Nanobody replacements against a bacterial iron-only hydrogenase system regulator

Target, the iron-only hydrogenase system regulator: MKKSIVVIHMHRRRTAAARVQKALTDYGCIIKTRLGIHDGVLDKCSDEGLILLEVVGAPGETRALEKALKACPGVKTKTVAIPL

Starting nanobody binder, numbered sequentially rather than by an antibody scheme: QVQLVESGGGLVQAGGSLRLSCAASGRTSNILAMGWFRQAPGKERDIVAAIRWKSGRAYYADSVKGRFTISRDNAKNTVYLQMNSLKPEDTAVYYCNAVSWDYEKDELAISWGQGTQVTVSS

Structure prediction before any mutation:
Amino acid sequence: MKKSIVVIHMHRRRTAAARVQKALTDYGCIIKTRLGIHDGVLDKCSDEGLILLEVVGAPGETRALEKALKACPGVKTKTVAIPL
Amino acid sequence: QVQLVESGGGLVQAGGSLRLSCAASGRTSNILAMGWFRQAPGKERDIVAAIRWKSGRAYYADSVKGRFTISRDNAKNTVYLQMNSLKPEDTAVYYCNAVSWDYEKDELAISWGQGTQVTVSS
């Protein structure tokens, strides 16, 4: 098992959120922590979305999650293995 | 490309307070969020807190809610972690983290600082 940080950026949250949520649900067993971060909450609700995940799973499971996220239109993702 | 330098760690008695700082340099106009992780001896690095850079919206791990406060100073490109009511289990190396947009590669970038030691004695 290996821990990774997965960051998810949605350019248009309202159009991407359902597909992203499905991927997170499908791979829920390897997701230790999910932080959803909206910008502009006090000013007005932004359609841009940022999610940070702590993922603990086999490399193949983490890669499958990445693939599912990258298949979502308008979604960019970055995975970084935790040092040490 | 964002470089991060942490400071403010040290030795403190249980119940005490410390304030960590993390200064960002380089391509700082592209920062989307910053945060803090910590790694206790023999443990994996865990999220502590994060802050959305533009809005200032903050998120906390359950273990630190009510005791720790993350804040930022956009003008100084610096994120802070105010740690109050410290417990021995808060002992760890604290790492600053930044999520930024790399316009040259059209992708997200994740940066880490070198870490700063916090030791809470009983």

Structures and outcomes alike are computed: a prediction, not an experiment, settles each comparison.

Trial 1. Carrying R52V and D106Q, the binder is predicted to bind worse than the starting design, which remains the incumbent. Binder Arg52, in CDR2, lies against target Ile37, His38 and Leu50 and forms salt bridges with Asp39 and Glu48. Binder Asp106, in CDR3, pairs with target Lys76. Both replacements remove a complementary charge, but the variant cannot be placed reliably, and neither change can be singled out.

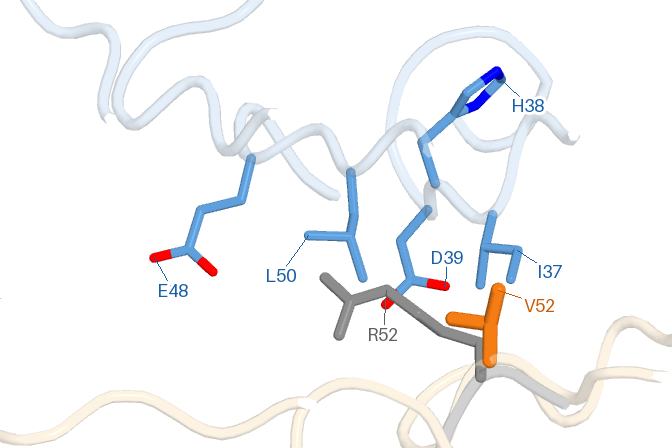
R52V, with the old side chain in gray, the new one in orange, and target Ile37, His38, Asp39, Glu48 and Leu50 in blue. Each close-up shows one of several predicted models, with close polar atoms joined by dashes; the description keeps to bonds found in a majority of the models.

Trial 2. Assuming the binder acquires L32S, S55T, R57V and L108G, the complex is expected to be far less stable. In the incumbent, Leu32 meets target Leu50, Ser55 hydrogen-bonds to target Asp39, and Arg57 grazes the same loop. Binder Leu108 covers target Val7, His9, Thr77 and Lys78. No dependable structure emerges, though stripping two leucines plausibly costs hydrophobic packing.

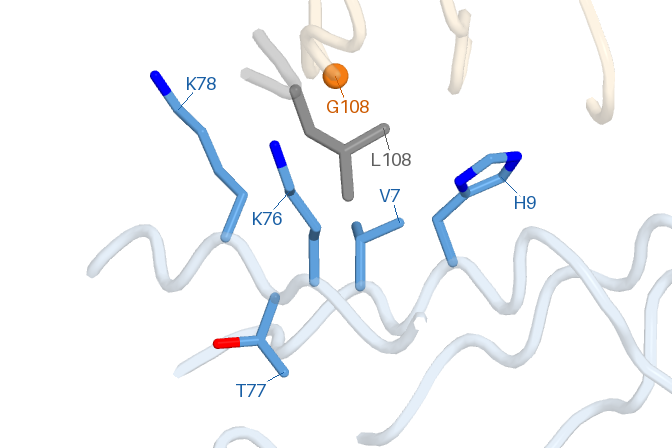
L108G beside target Val7, His9 and Lys76 to Lys78.

Trial 3. Y103L makes predicted binding essentially no different, and the incumbent stays. Neither tyrosine nor leucine at this CDR3 position holds a lasting contact with the target, which probably explains the tolerance. Elsewhere, binder Leu108 gains target Lys76 while binder Phe37 loses target Leu52.

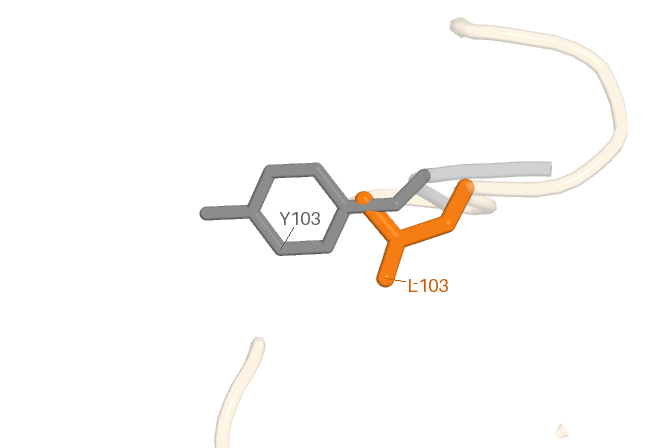
Y103L, with no target residue near enough to be drawn.

Trial 4. The variant with R52L and D106Q is predicted to bind the target less tightly than the incumbent. Binder Leu52 still rests on target Ile37, His38 and Asp39, but loses Leu50 and both salt bridges. Binder Gln106 only brushes target Lys76, where aspartate makes a salt bridge and a backbone hydrogen bond. Lost charge pairing at either site could be responsible.

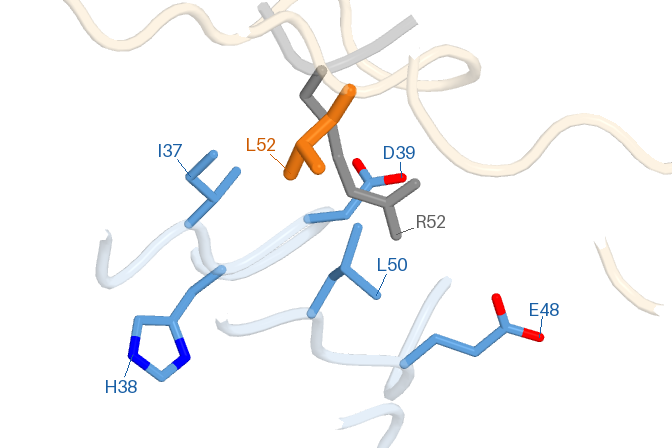
R52L beside target Ile37, His38, Asp39, Glu48 and Leu50.

Trial 5. The computed effect of R57S on binding, judged against the incumbent, is neutral. Binder Arg57, in CDR2, makes only glancing contact with target His38 and Val41, whereas serine hydrogen-bonds to the backbone of target Gly40. A bond at the rim may gain little over bonding to water. The replacement is not kept.

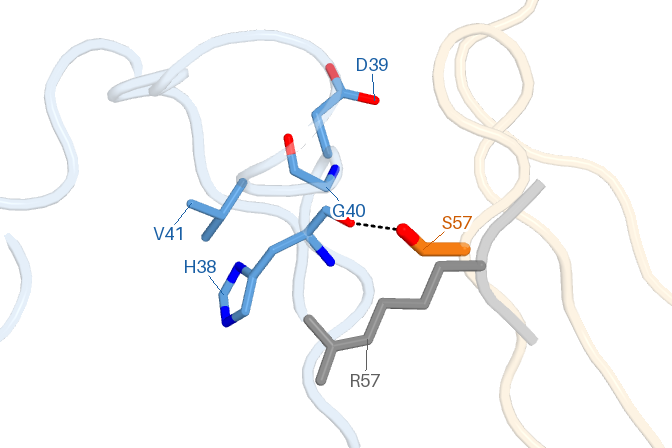
R57S beside target His38, Asp39, Gly40 and Val41.

Trial 6. Carrying L32E, R52H, Y59I and D106G, the binder is modelled as binding worse than the incumbent. The set puts a charge where binder Leu32 meets target Leu50 and removes the salt-bridging Arg52 and Asp106. It also removes binder Tyr59, which lies on target Gly36 and Ile37 and hydrogen-bonds to the Gly36 backbone. The new geometry is too uncertain to show which change matters.

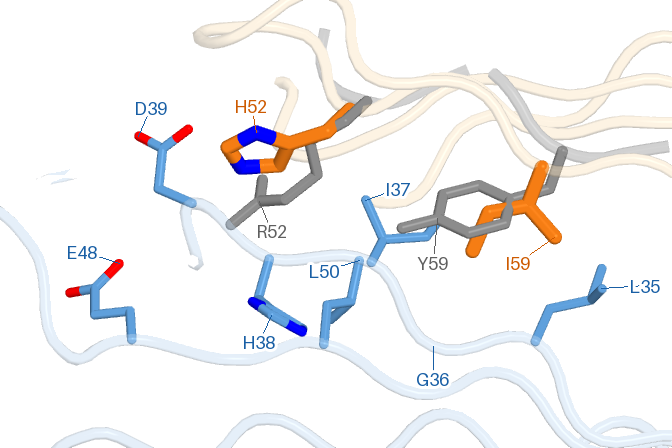
R52H and Y59I beside target Leu35 to Asp39, Glu48 and Leu50.

Trial 7. Assuming the binder acquires Y59R, the complex is predicted to be more stable. In CDR2, arginine keeps the hydrogen bond to the backbone of target Gly36, while the packing shifts from Gly36 and Ile37 to Leu35. Its long, flexible side chain may suit a strand offering both a hydrophobic surface and a backbone partner. Although binder Arg52 loses its bridge to target Asp39, this variant becomes the incumbent.

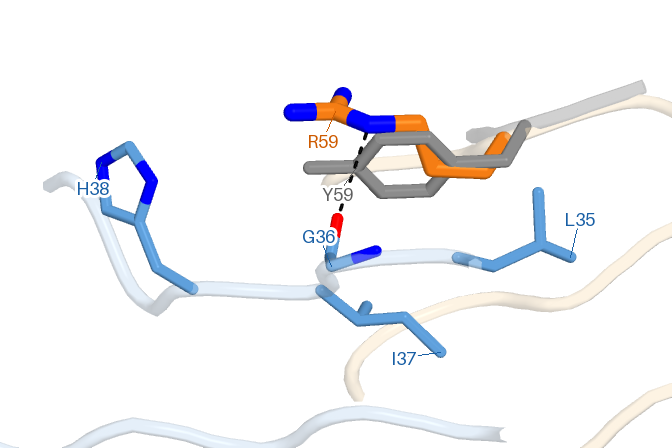
Y59R beside target Leu35, Gly36, Ile37 and His38.

Trial 8. Together, I51A, S55Q, R57P and D106V make predicted binding weaker. Binder Ala51 gives up a marginal contact with target Ile37, which binder Pro57 and Arg59 now lean on. Binder Gln55 loses serine's hydrogen bonds to target Asp39, and Val106 loses the salt bridge and backbone bond to target Lys76. The added packing apparently does not repay the polar losses.

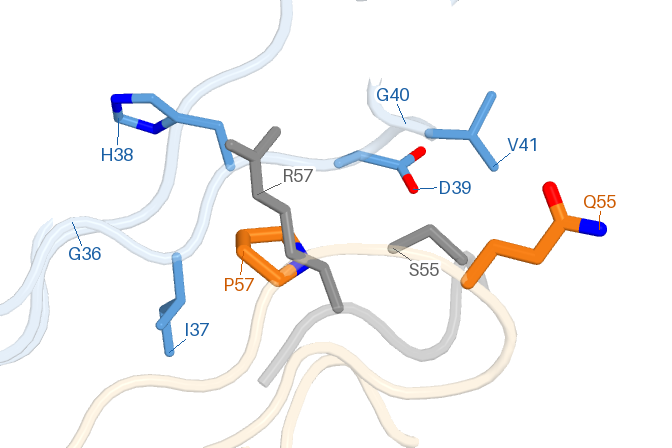
R57P and S55Q beside target Gly36 to Val41.

Trial 9. Taken alone, the S55V variant is expected to bind about as tightly as the incumbent. Binder Ser55 hydrogen-bonds to target Asp39, whereas valine sits against Asp39 and Gly40. Exchanging polar bonds for packing seems an even trade on this loop, and the incumbent stays.

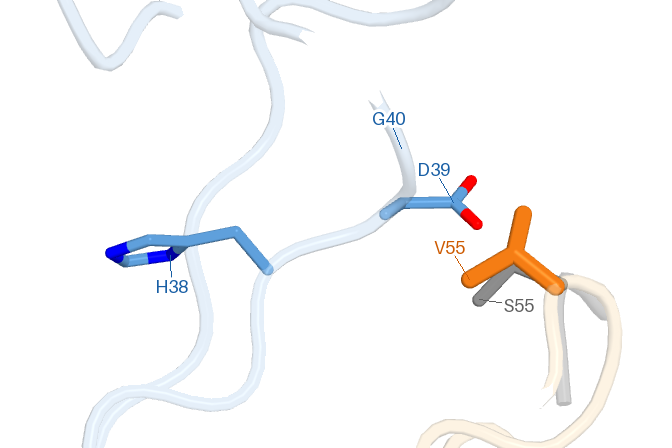
S55V beside target His38, Asp39 and Gly40.

Trial 10. The predicted effect of S55N, V99F, D106Y and I110Q on binding is a large reduction. In the incumbent's CDR3, Val99 touches target Val7, and Ile110 covers target Val7, Lys78 and Val80. Phenylalanine may crowd this patch, and glutamine brings a polar group onto it. The binder's partners for target Asp39 and Lys76 also change. Without a trustworthy structure, the causes stay unresolved.

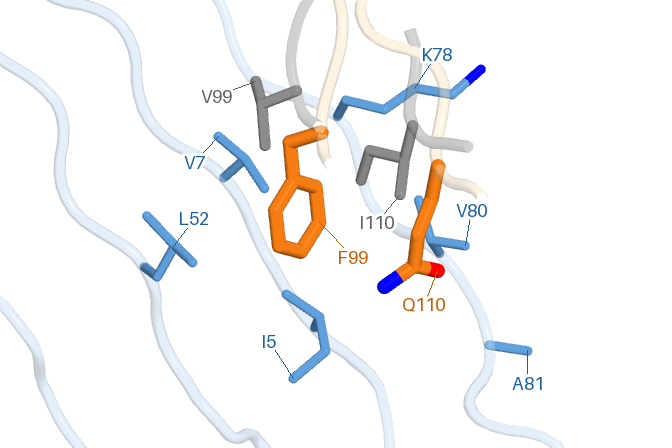
I110Q and V99F beside target Ile5, Val7, Leu52, Lys78 and Val80.

Trial 11. Carrying S55V, W101M, A109V and I110V, the binder is predicted to bind better than the incumbent. Binder Val55 trades hydrogen bonds for packing on target Asp39, and Met101 keeps tryptophan's contacts with target His9 and Lys76. Binder position 109 has no lasting contact either way, and Val110 retains only target Val80. These local changes do not explain the gain, though binder Arg52 regains its bridge to target Asp39 and binder Arg59 reaches target Ile37. All four replacements carry forward.

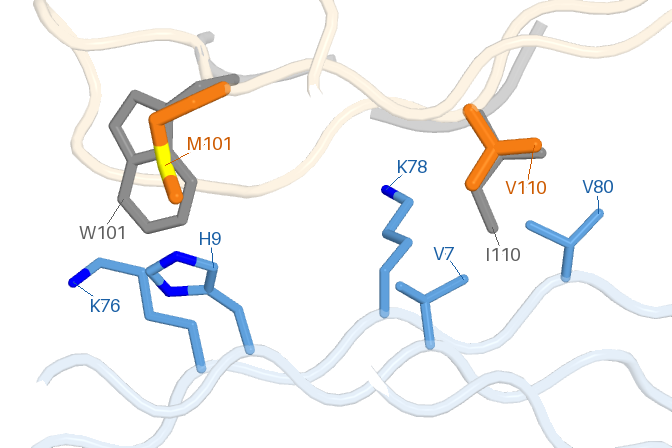
I110V and W101M beside target Val7, His9, Lys76, Lys78 and Val80.

Trial 12. Assuming the binder acquires K54Y and D106M, the complex is expected to be less stable. Binder position 54, in CDR2, has no steady partner before or after. Binder Met106 still lies against target Lys76 but cannot form aspartate's salt bridge. That lost pairing is the likelier cause, although the trial does not isolate it.

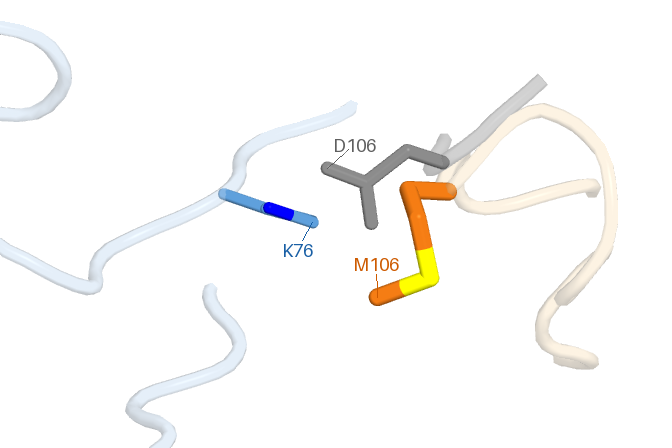
D106M beside target Lys76.

Trial 13. R52S leaves predicted binding about the same. The binder gives up arginine's salt bridges to target Asp39 and Glu48 and its contacts with Ile37, His38 and Leu50. Serine instead hydrogen-bonds to Asp39, and binder Lys54 and Val55 gain backbone hydrogen bonds with that residue. The small side chain may let CDR2 close around the aspartate, offsetting the losses. The incumbent is unchanged.

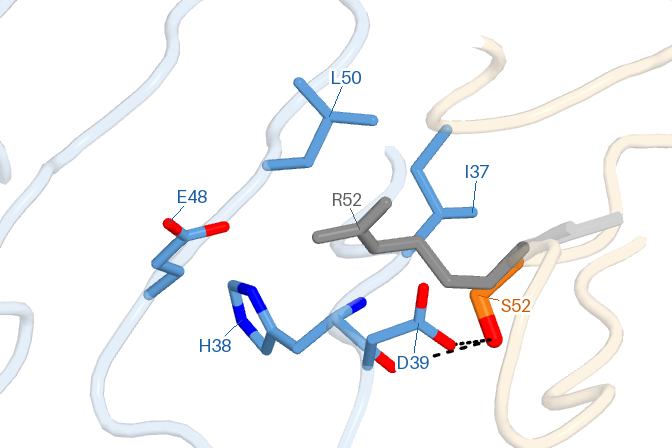
R52S beside target Ile37, His38, Asp39, Glu48 and Leu50.

Trial 14. The variant with L32I, R52H, V55I and L108Y is modelled as binding far less tightly than the incumbent. Binder Ile32 keeps target Leu50, His52 loses both salt bridges, and Ile55 moves from target Asp39 to His38. Binder Tyr108 hydrogen-bonds to target His9 but loses Thr77 and Lys78, while binder Met101 loses target His9 and Lys76. The larger ring may displace this neighbor, though the CDR2 changes could also contribute.

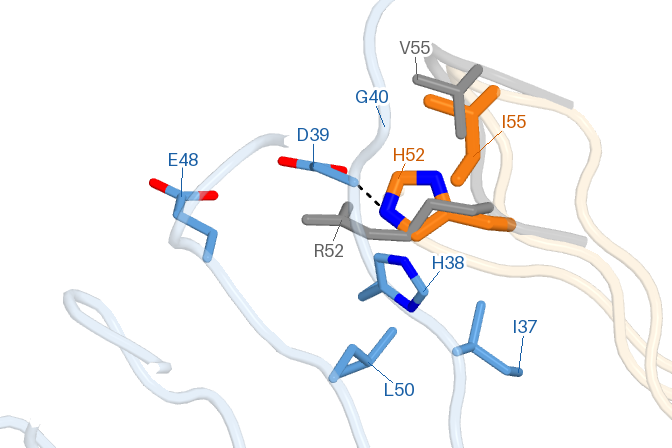
R52H and V55I beside target Ile37 to Gly40, Glu48 and Leu50.

Trial 15. The computed effect of R52S and V110F on binding, judged against the incumbent, is an improvement. Binder Ser52, Lys54 and Val55 again hydrogen-bond to target Asp39. Where binder Val110 reaches only target Val80, phenylalanine spans Ile5, Val7 and Val80, and binder Trp112 joins it on Val80. Since R52S alone is neutral in this background, fuller coverage of the hydrophobic strands probably supplies the gain. Both replacements enter the incumbent.

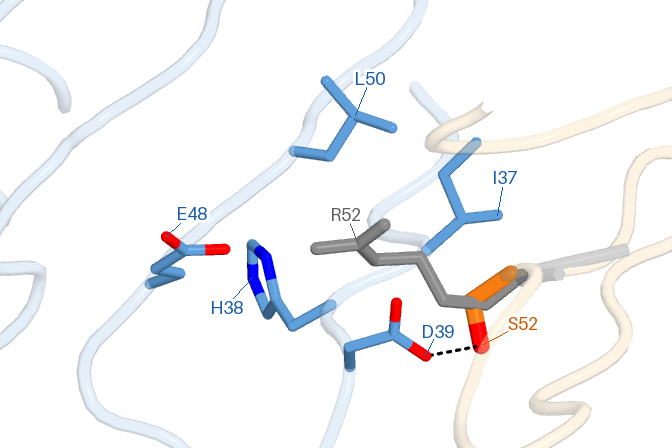
R52S near target Ile37, His38, Asp39, Glu48 and Leu50.

Trial 16. Carrying S52A, V55I, L108K and F110L, the binder is predicted to bind far worse than the incumbent. In CDR2, alanine removes the hydroxyl facing target Asp39, and isoleucine adds bulk nearby. In CDR3, lysine introduces a positive charge where leucine meets target Lys76 and Lys78, and position 110 loses its ring over target Ile5, Val7 and Val80. Any of these could hurt, and the variant has no reliable placement.

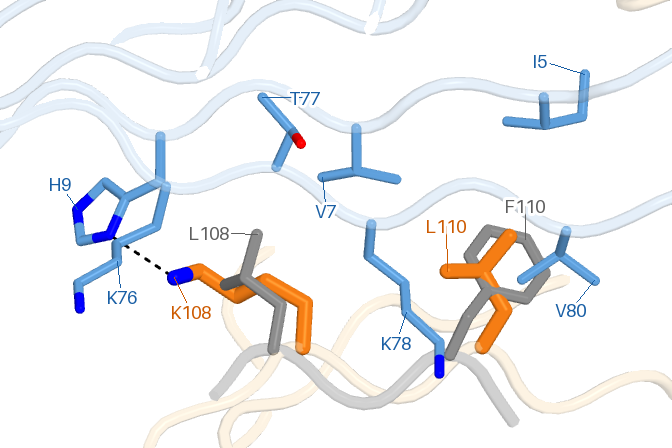
L108K and F110L beside target Ile5, Val7, His9, Lys76 to Lys78 and Val80.

Trial 17. Assuming the binder acquires A50M and M101W, the complex is expected to be about as stable as before. Binder Met50, in CDR2, keeps alanine's contact with target Ile37 and adds Leu52, but binder Ile47 loses that leucine, so packing may simply be redistributed. Binder Trp101 meets target His9 and Lys76 as methionine does. Neither replacement is kept.

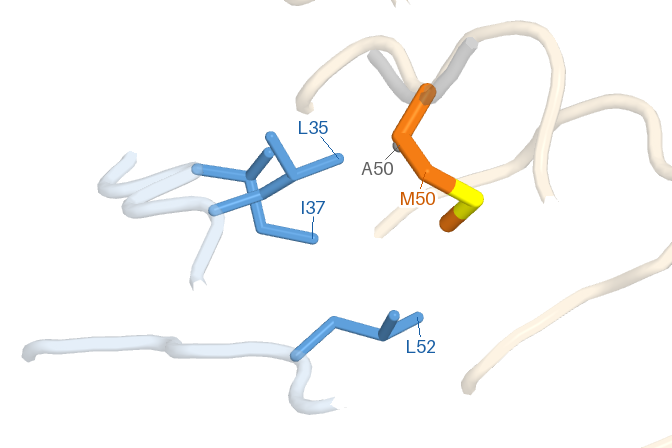
A50M beside target Leu35, Ile37 and Leu52.

Trial 18. Taken alone, the L108R variant is predicted to bind far less tightly than the incumbent. Binder Leu108 nestles among target Val7, His9, Lys76, Thr77 and Lys78. The arginine variant yields no credible bound structure, but a long, positive side chain would plausibly spoil the nonpolar fit and repel both lysines. This isolated result suggests that position 108 also contributes to the large losses in trials 2, 14 and 16.

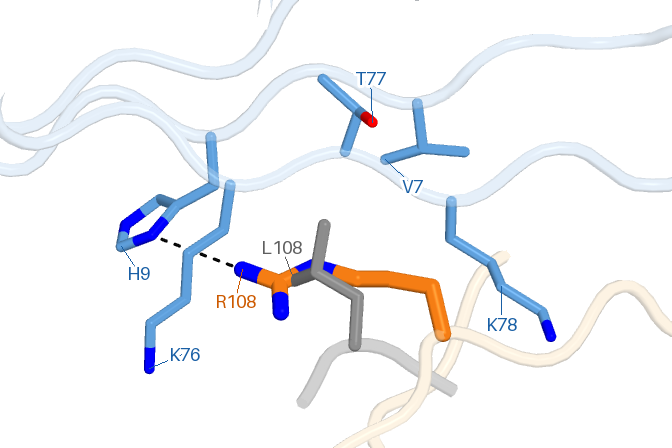
L108R beside target Val7, His9 and Lys76 to Lys78.

The best design is the incumbent from trial 15. It differs from the start by R52S, S55V, Y59R, W101M, A109V and I110F, and is predicted to bind far better, with a confidently modelled interface.

Final sequence: QVQLVESGGGLVQAGGSLRLSCAASGRTSNILAMGWFRQAPGKERDIVAAISWKVGRARYADSVKGRFTISRDNAKNTVYLQMNSLKPEDTAVYYCNAVSMDYEKDELVFSWGQGTQVTVSS

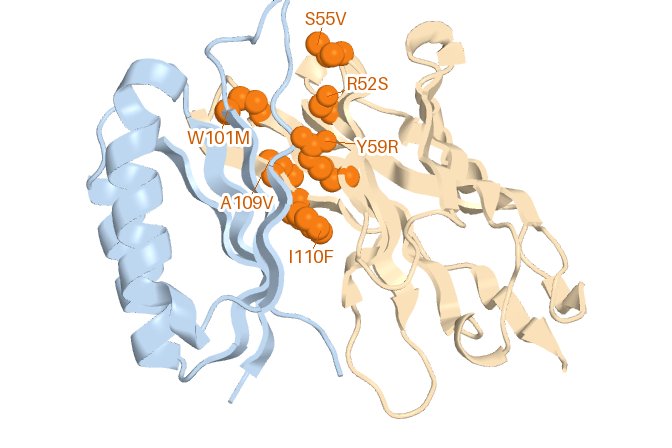
The whole final complex, with the target in pale blue, the binder in pale orange and side chains that differ from the start as orange spheres.

The predictions favor a binder that covers the target's strands with hydrophobic CDR3 side chains. Binder position 108 wants leucine: every variant with glycine, tyrosine, lysine or arginine there fares far worse, although only arginine is tested alone. Position 110 favors phenylalanine across target Ile5, Val7 and Val80, flanked by binder Val99 and Trp112. Binder Asp106 appears worth keeping opposite target Lys76, since every set that removes it lowers predicted binding.

In CDR2, the predictions favor Arg59 over tyrosine along target Leu35 to Ile37. Binder position 52 suits a polar partner for target Asp39, either arginine or serine, while positions 55 and 57 each tolerate a single replacement. The binder framework, never varied here, also carries the interface: Asp46 pairs with target Lys3 and Lys32, and Ile47 rests on target Leu35, Leu52 and Glu54. The changes to avoid are a positive charge or a large change of size at binder position 108, and loss of the negative charge at 106.